# Substitutions in a minibinder against nitrogen regulatory protein

Target, nitrogen regulatory protein: MDLSMIIRPEHTFIGVSVATKWSGLQNIAEKAASAFGIEERKILQALESRESLGSTGIGNGVAVPHAVVDGMTHPRGLLLRFARPLDFEAVDDVSTDIAFALLFGEANRGEYLNVLAAIARQLQTPGILAAMRTAKTAEELYSDFLADSRV

Starting binder, 83 residues: MTEQEENVEFLLGILEAYVNKKINDPEAKETLEKIKKLPLEDKIEVLELIFVFAPEASKVKFKSKEAQEIYDKFVKLVFEPKQ

Co-folded model of the target and the binder:
Amino acid sequence: MDLSMIIRPEHTFIGVSVATKWSGLQNIAEKAASAFGIEERKILQALESRESLGSTGIGNGVAVPHAVVDGMTHPRGLLLRFARPLDFEAVDDVSTDIAFALLFGEANRGEYLNVLAAIARQLQTPGILAAMRTAKTAEELYSDFLADSRV
Amino acid sequence: MTEQEENVEFLLGILEAYVNKKINDPEAKETLEKIKKLPLEDKIEVLELIFVFAPEASKVKFKSKEAQEIYDKFVKLVFEPKQ
């Protein structure tokens, strides 16, 4: 899967300062609204509704907040590194410093699983995570995320 | 194994870790094992609803009766916090 079709350099952020999981989702919704031209409250409600059913913190300091949002025609992502780790109630109880927010439209049902799995697998790759955690710019964070994991 | 099959197995691993560590209920674990044994097409449908849509069991209709029963039970055990 070509992940560059889902995440763009201008939707990659470093040093994101938020205090809680929920304010993190608010920050993501604000950024996504600006990036994708969809009402912020619609995005936030979808993200909160999905997160409330079970944490999207998948372990190793990584979360993949995600939701289906009316108006999305193609899966789109935001990549964030937080200034301070957040309690995302992750499965391994490790605080989250890296989040990939993933928004889907209903029209692409049946494809969502492959997209979600590809993002999550990339973010569970130790070499990639190590690089992403030492990136000094958003541009470096973006390039590190897209790196081949076979090193 | 196809890329889709690999993705399904990866997500099942995440779900299993969640069930074992956050739910830790024998009936939820048993129901997860039933999900793993579904035909691939049914596994994809169940996992997509679990991971992406996360709907209430009563709001979702599957073509497969077996998949419907397993999904409904899993949602009640894992996502409806009843002791």

The site centers on the target's helical stretch from E111 to Q124 and the loop residues R109 and G110 just before it. It also includes target R50, L53, strand residues H66 and V68, and a loop carrying V91 and D93. Binder helix 1 runs along target L113 to Q124 and reaches V91 and D93, while helix 3 meets R109 to L116, R50, H66 and V68.

All structures and outcomes here come from computation, not from laboratory measurement. Each variant is compared with the parent, the best design up to that point.

## 1. E3->I and E48->D

The predicted binding outlook for E3->I with E48->D is negative. Binder E3, in helix 1, only grazes the target, and isoleucine makes no lasting contact. In helix 3, the shorter D48 keeps the salt bridge to target R109 but loses the hydrogen bond to the G110 backbone and the contact with Y112. This variant cannot separate the two effects, and neither substitution is kept.

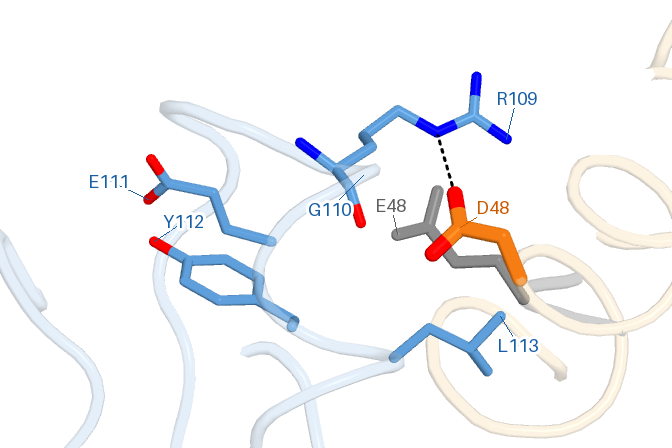
E48->D, with the old side chain gray, the new one orange and target residues R109 to L113 blue. Only one of the repeated predictions is pictured each time, with dashes for its possible hydrogen bonds; only those that persist from model to model count as bonds in the text.

## 2. A54->G

A54->G is a predicted winner for binding and enters the parent. This binder loop residue only brushes target L53 as alanine, and R50 and L53 as glycine. Elsewhere, binder Y18 gains contact with target V91 and binder E45 forms a salt bridge to target R109, while a few other contacts lapse. Glycine's backbone freedom may let the helices settle differently.

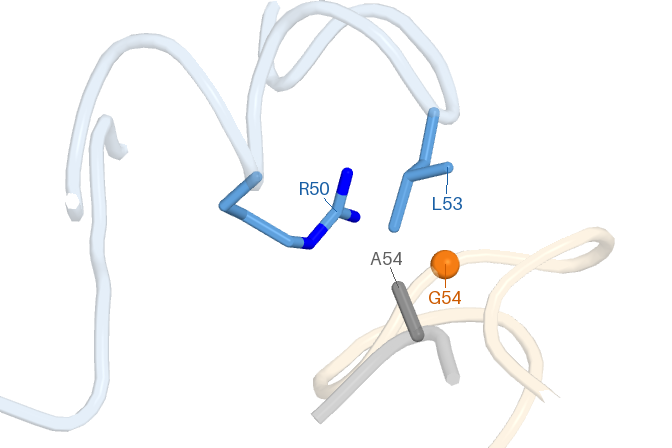
A54->G beside target R50 and L53.

## 3. Q4->K and G54->A

Together, Q4->K and G54->A compromise predicted affinity. Binder position 4, in helix 1, skims target N114 with either side chain. The restored alanine rests against target L53, but the binder's Y18 contact and E45 salt bridge disappear. That reversal points to position 54, though it does not clear the lysine. The parent stands.

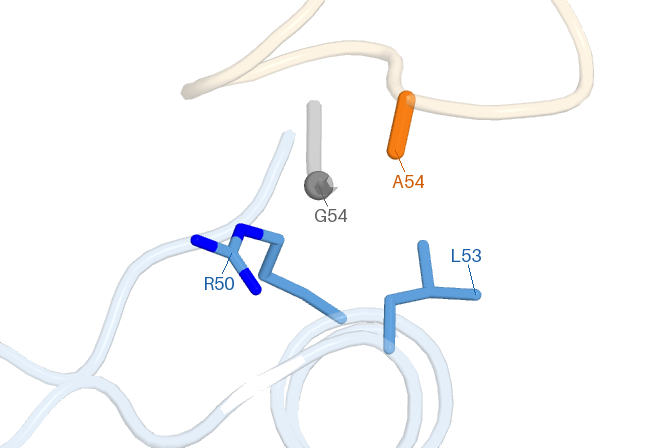
G54->A beside target R50 and L53.

## 4. Q4->K

Against the parent, Q4->K alone ranks about equally for predicted binding and is not kept. The faint contact with target N114 fades with no evident cost, which suggests that the alanine caused the previous decline.

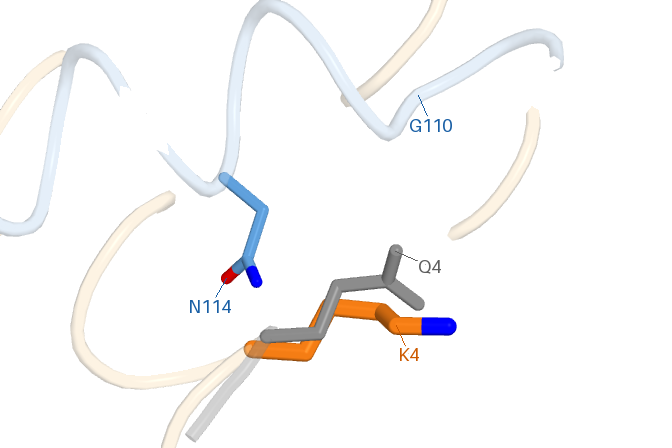
Q4->K near target G110 and N114.

## 5. N7->F

The predicted outlook for N7->F is strongly negative. Binder N7, in helix 1, lies against target A117 and hydrogen-bonds to R121. Phenylalanine trades that bond for contacts with target L113, L116, A117 and A120, and the pose shifts, pulling binder F10 off target A120 and R121. The ring is probably too bulky for the original arrangement, so N7 stays.

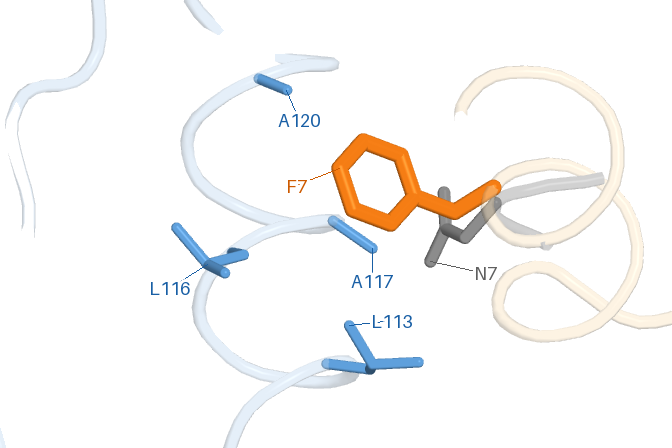
N7->F with target L113, L116, A117 and A120, the old binder overlaid on the new pose.

## 6. F53->Y

F53->Y is a predicted loser for binding. In binder helix 3, F53 rests against target Y112, whereas tyrosine meets V68 and R109 instead. Binder E45 also loses its salt bridge, and binder E48 its hold on target G110. The added hydroxyl may disturb the fit of this helix, and phenylalanine is retained.

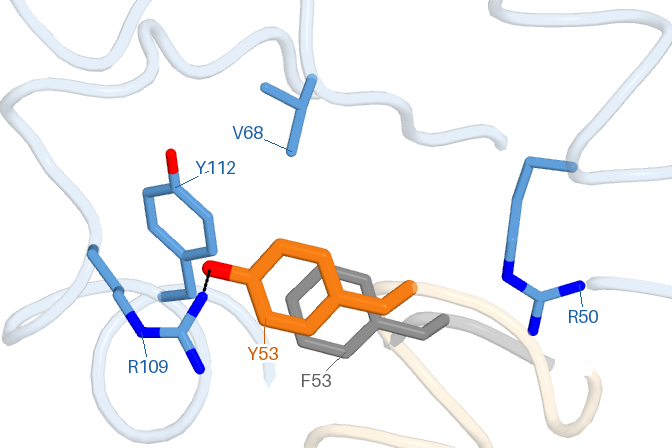
F53->Y among target R50, V68, R109 and Y112.

## 7. E48->D

On its own, E48->D lowers predicted affinity. In this parent, binder E48 hydrogen-bonds to the backbone of target G110, Y112 and L113, where a helix begins and exposed amide groups typically welcome a carboxylate. Aspartate keeps the charge but only grazes L113, apparently falling one methylene short. E48 stays.

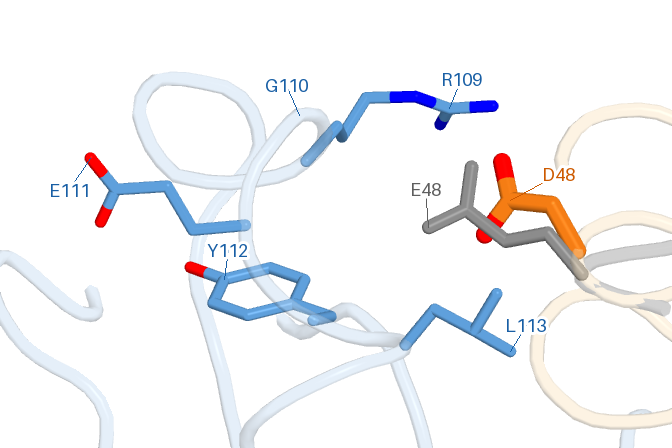
E48->D beside target R109 to L113.

## 8. E45->R

E45->R ranks below the parent for predicted binding and is dropped. Binder E45, in helix 3, forms a salt bridge with target R109, while arginine finds no stable partner. The nearby bond from binder E48 to target G110 also goes. Reversing the charge plausibly loosens this part of the interface.

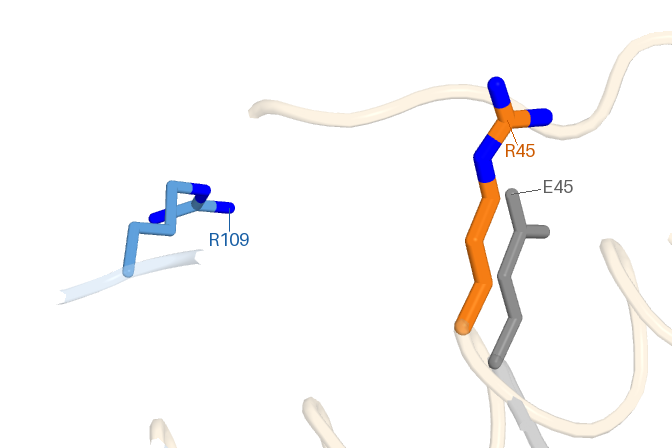
E45->R near target R109.

## 9. E6->R

The predicted outlook for E6->R is neutral. Binder E6, in helix 1, forms a salt bridge with target R121, and the new arginine lies against R121 despite their shared positive charge. This ion pair therefore seems dispensable. The parent is unchanged.

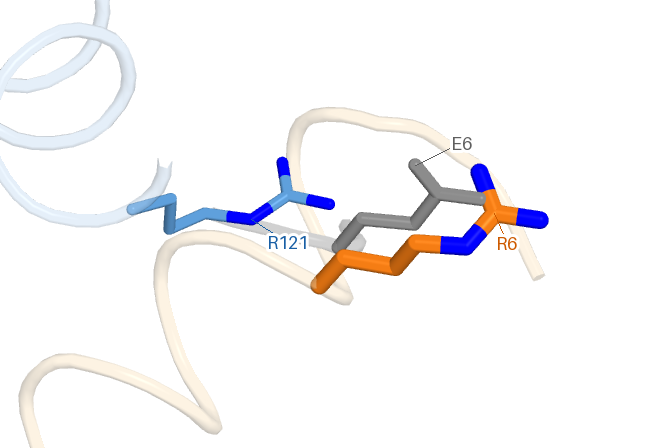
E6->R beside target R121.

## 10. L32->V

L32->V comes out as a predicted winner and is carried forward. Neither side chain, in binder helix 2, makes a persistent target contact. Elsewhere, binder K22 gains a hydrogen bond to the target A90 backbone, and binder F51 and P55 meet target L116 and L53, respectively. A change in internal packing is possible, but the contacts do not reveal the cause.

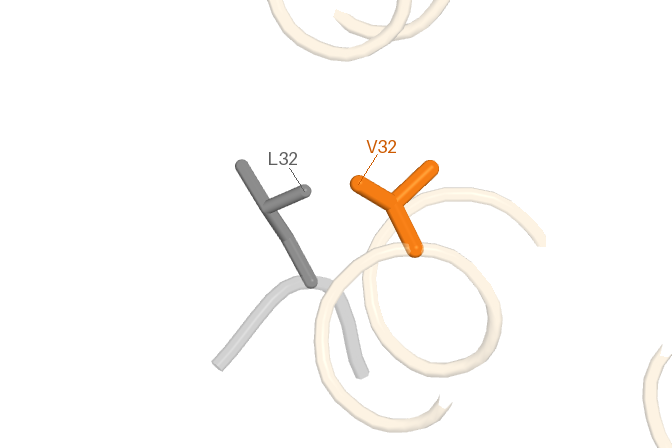
L32->V, with no target residue close enough to be drawn.

## 11. K34->E and E48->L

K34->E with E48->L weakens predicted affinity, and neither is kept. Binder position 34, in helix 2, stays clear of the target. Binder L48 touches target R109, Y112 and L113 but cannot make glutamate's hydrogen bonds to the backbone from G110 to L113. That loss is the likelier cause, although the pair does not isolate it.

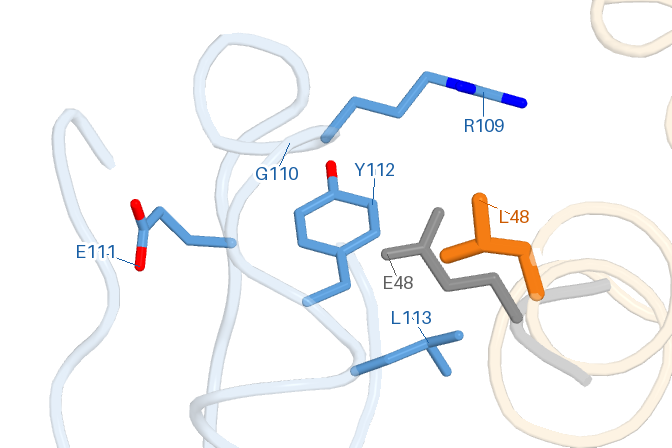
E48->L beside target R109 to L113, in the variant with K34->E.

## 12. E48->L

E48->L alone also ranks below the parent for predicted binding. The same backbone hydrogen bonds vanish, so K34->E is not needed to produce a decline. Nonpolar contact appears to be a poor replacement for a carboxylate here, and E48 remains.

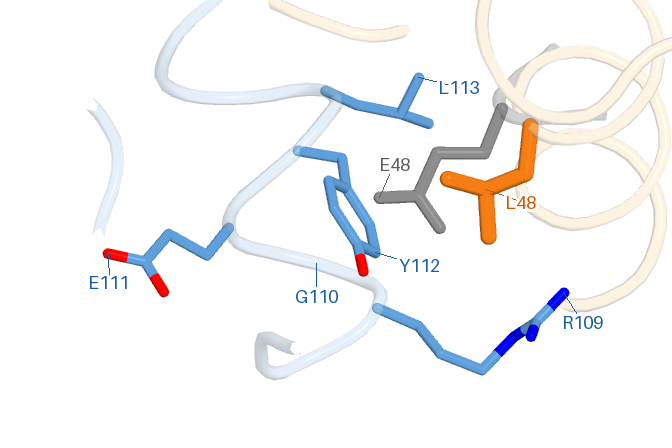
E48->L beside target R109 to L113.

## 13. E48->R and F51->Y

The predicted outlook for E48->R with F51->Y is strongly negative. Binder R48 loses the bonds to the target backbone and brings positive charge next to target R109. In the same helix, Y51 preserves phenylalanine's backbone hydrogen bonds to target R50 and H66 and its contact with L116, and adds L113. The arginine looks more disruptive, but neither substitution is tested alone. Both are discarded.

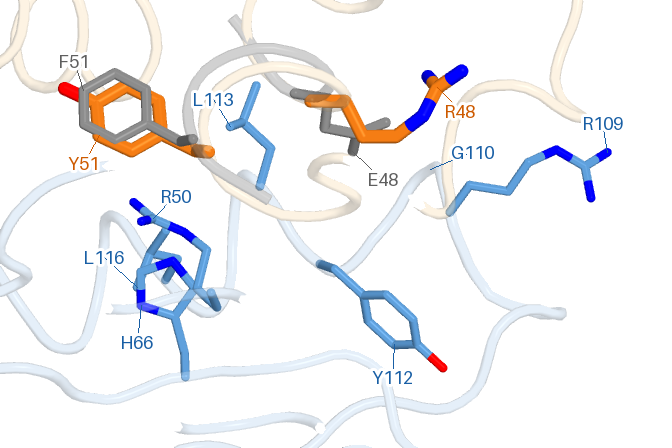
E48->R and F51->Y among target R50, H66, R109, G110, Y112, L113 and L116.

## 14. F51->L

F51->L is predicted to be neutral for binding. Leucine keeps the backbone bonds to target R50 and H66 but gives up target L116, which binder L11 now touches. The salt bridges from binder E6 and E45 lapse. The aromatic ring seems unnecessary, though the parent stays as it is.

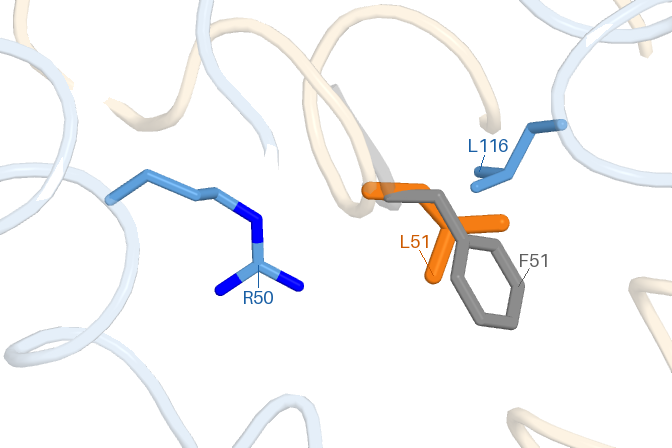
F51->L near target R50 and L116.

## 15. A17->L and F51->L

A17->L with F51->L boosts predicted affinity, and both enter the parent. In binder helix 1, A17 hardly reaches target V91, whereas the longer leucine makes a hydrophobic contact with it. Binder L51 again keeps its backbone bonds. Since F51->L alone is neutral, the gain probably comes from L17, although it may depend on the combination.

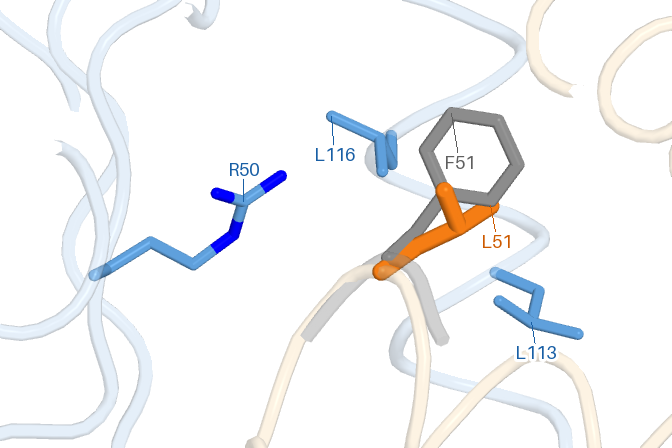
F51->L near target R50, L113 and L116, in the variant with A17->L.

## 16. F53->Y

On this parent, F53->Y ranks lower for predicted binding and is not kept. Tyrosine retains phenylalanine's contacts with target V68 and Y112, adds R109, and hydrogen-bonds to E106 and Y112, while binder E48 loses contact with target R109. These contacts do not readily explain the decline, though burying a hydroxyl may cost more than its bonds return.

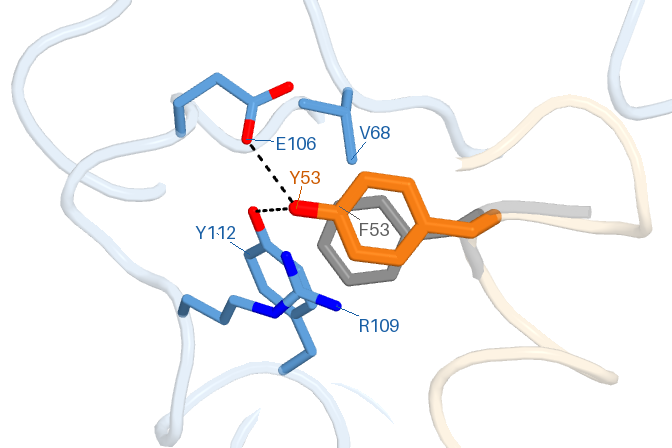
F53->Y among target V68, E106, R109 and Y112.

## 17. L51->R

The predicted outlook for L51->R is strongly negative, so leucine stays. The backbone bonds to target R50 and H66 survive, but the new positive charge sits near R50. Binder E48 also loses its bond to target G110, and binder V52 leaves target F104. Repulsion, in a spot that accommodates either phenylalanine or leucine, is a likely explanation.

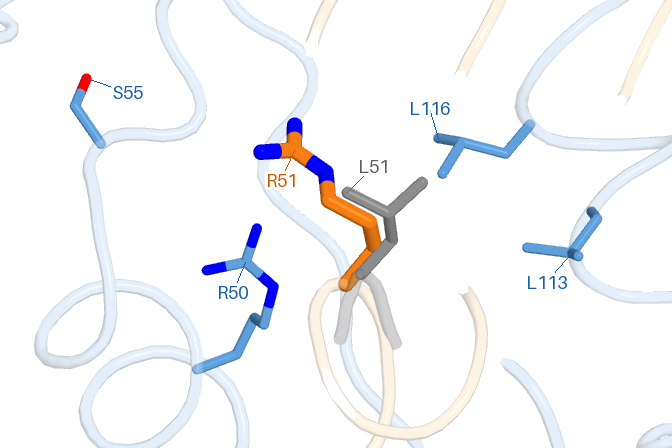
L51->R among target R50, S55, L113 and L116.

## The resulting design

The best design carries A17->L, L32->V, F51->L and A54->G. Its predicted binding ranks far above that of the starting binder, and its interface is modelled with confidence.

Final binder: MTEQEENVEFLLGILELYVNKKINDPEAKETVEKIKKLPLEDKIEVLELILVFGPEASKVKFKSKEAQEIYDKFVKLVFEPKQ

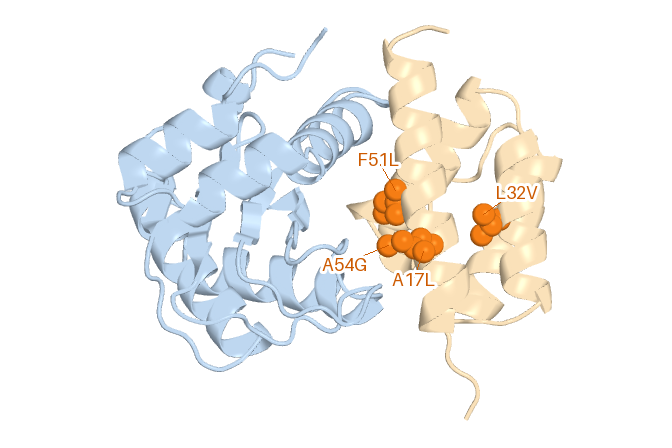
The final complex, with the target pale blue, the binder pale orange and the side chains that differ from the start as orange spheres.

## What the target wants from a binder

On binder helix 3, the predictions favor glutamate at 48, long enough to reach the target backbone around G110, over aspartate or leucine. They prefer phenylalanine to tyrosine at 53, against target V68 and Y112. Position 51 bonds to target R50 and H66 through its backbone and accepts leucine or phenylalanine. Binder I44, L47 and V52, never varied, add nonpolar contacts around target L113 and Y112.

On binder helix 1, the predictions favor compact, polar N7, which bonds to target N114 and R121, flanked by hydrophobic F10 and L11. Leucine at 17 appears to suit target V91, and binder K22 pairs with target D93. Glycine at binder position 54 and valine at 32 seem to help indirectly, while positions 4 and 6 tolerate the positive residues tried.

The predictions argue against a bulky ring at binder position 7, and against arginine at 45, 51 and probably 48, where the binder faces the target's own R109 and R50.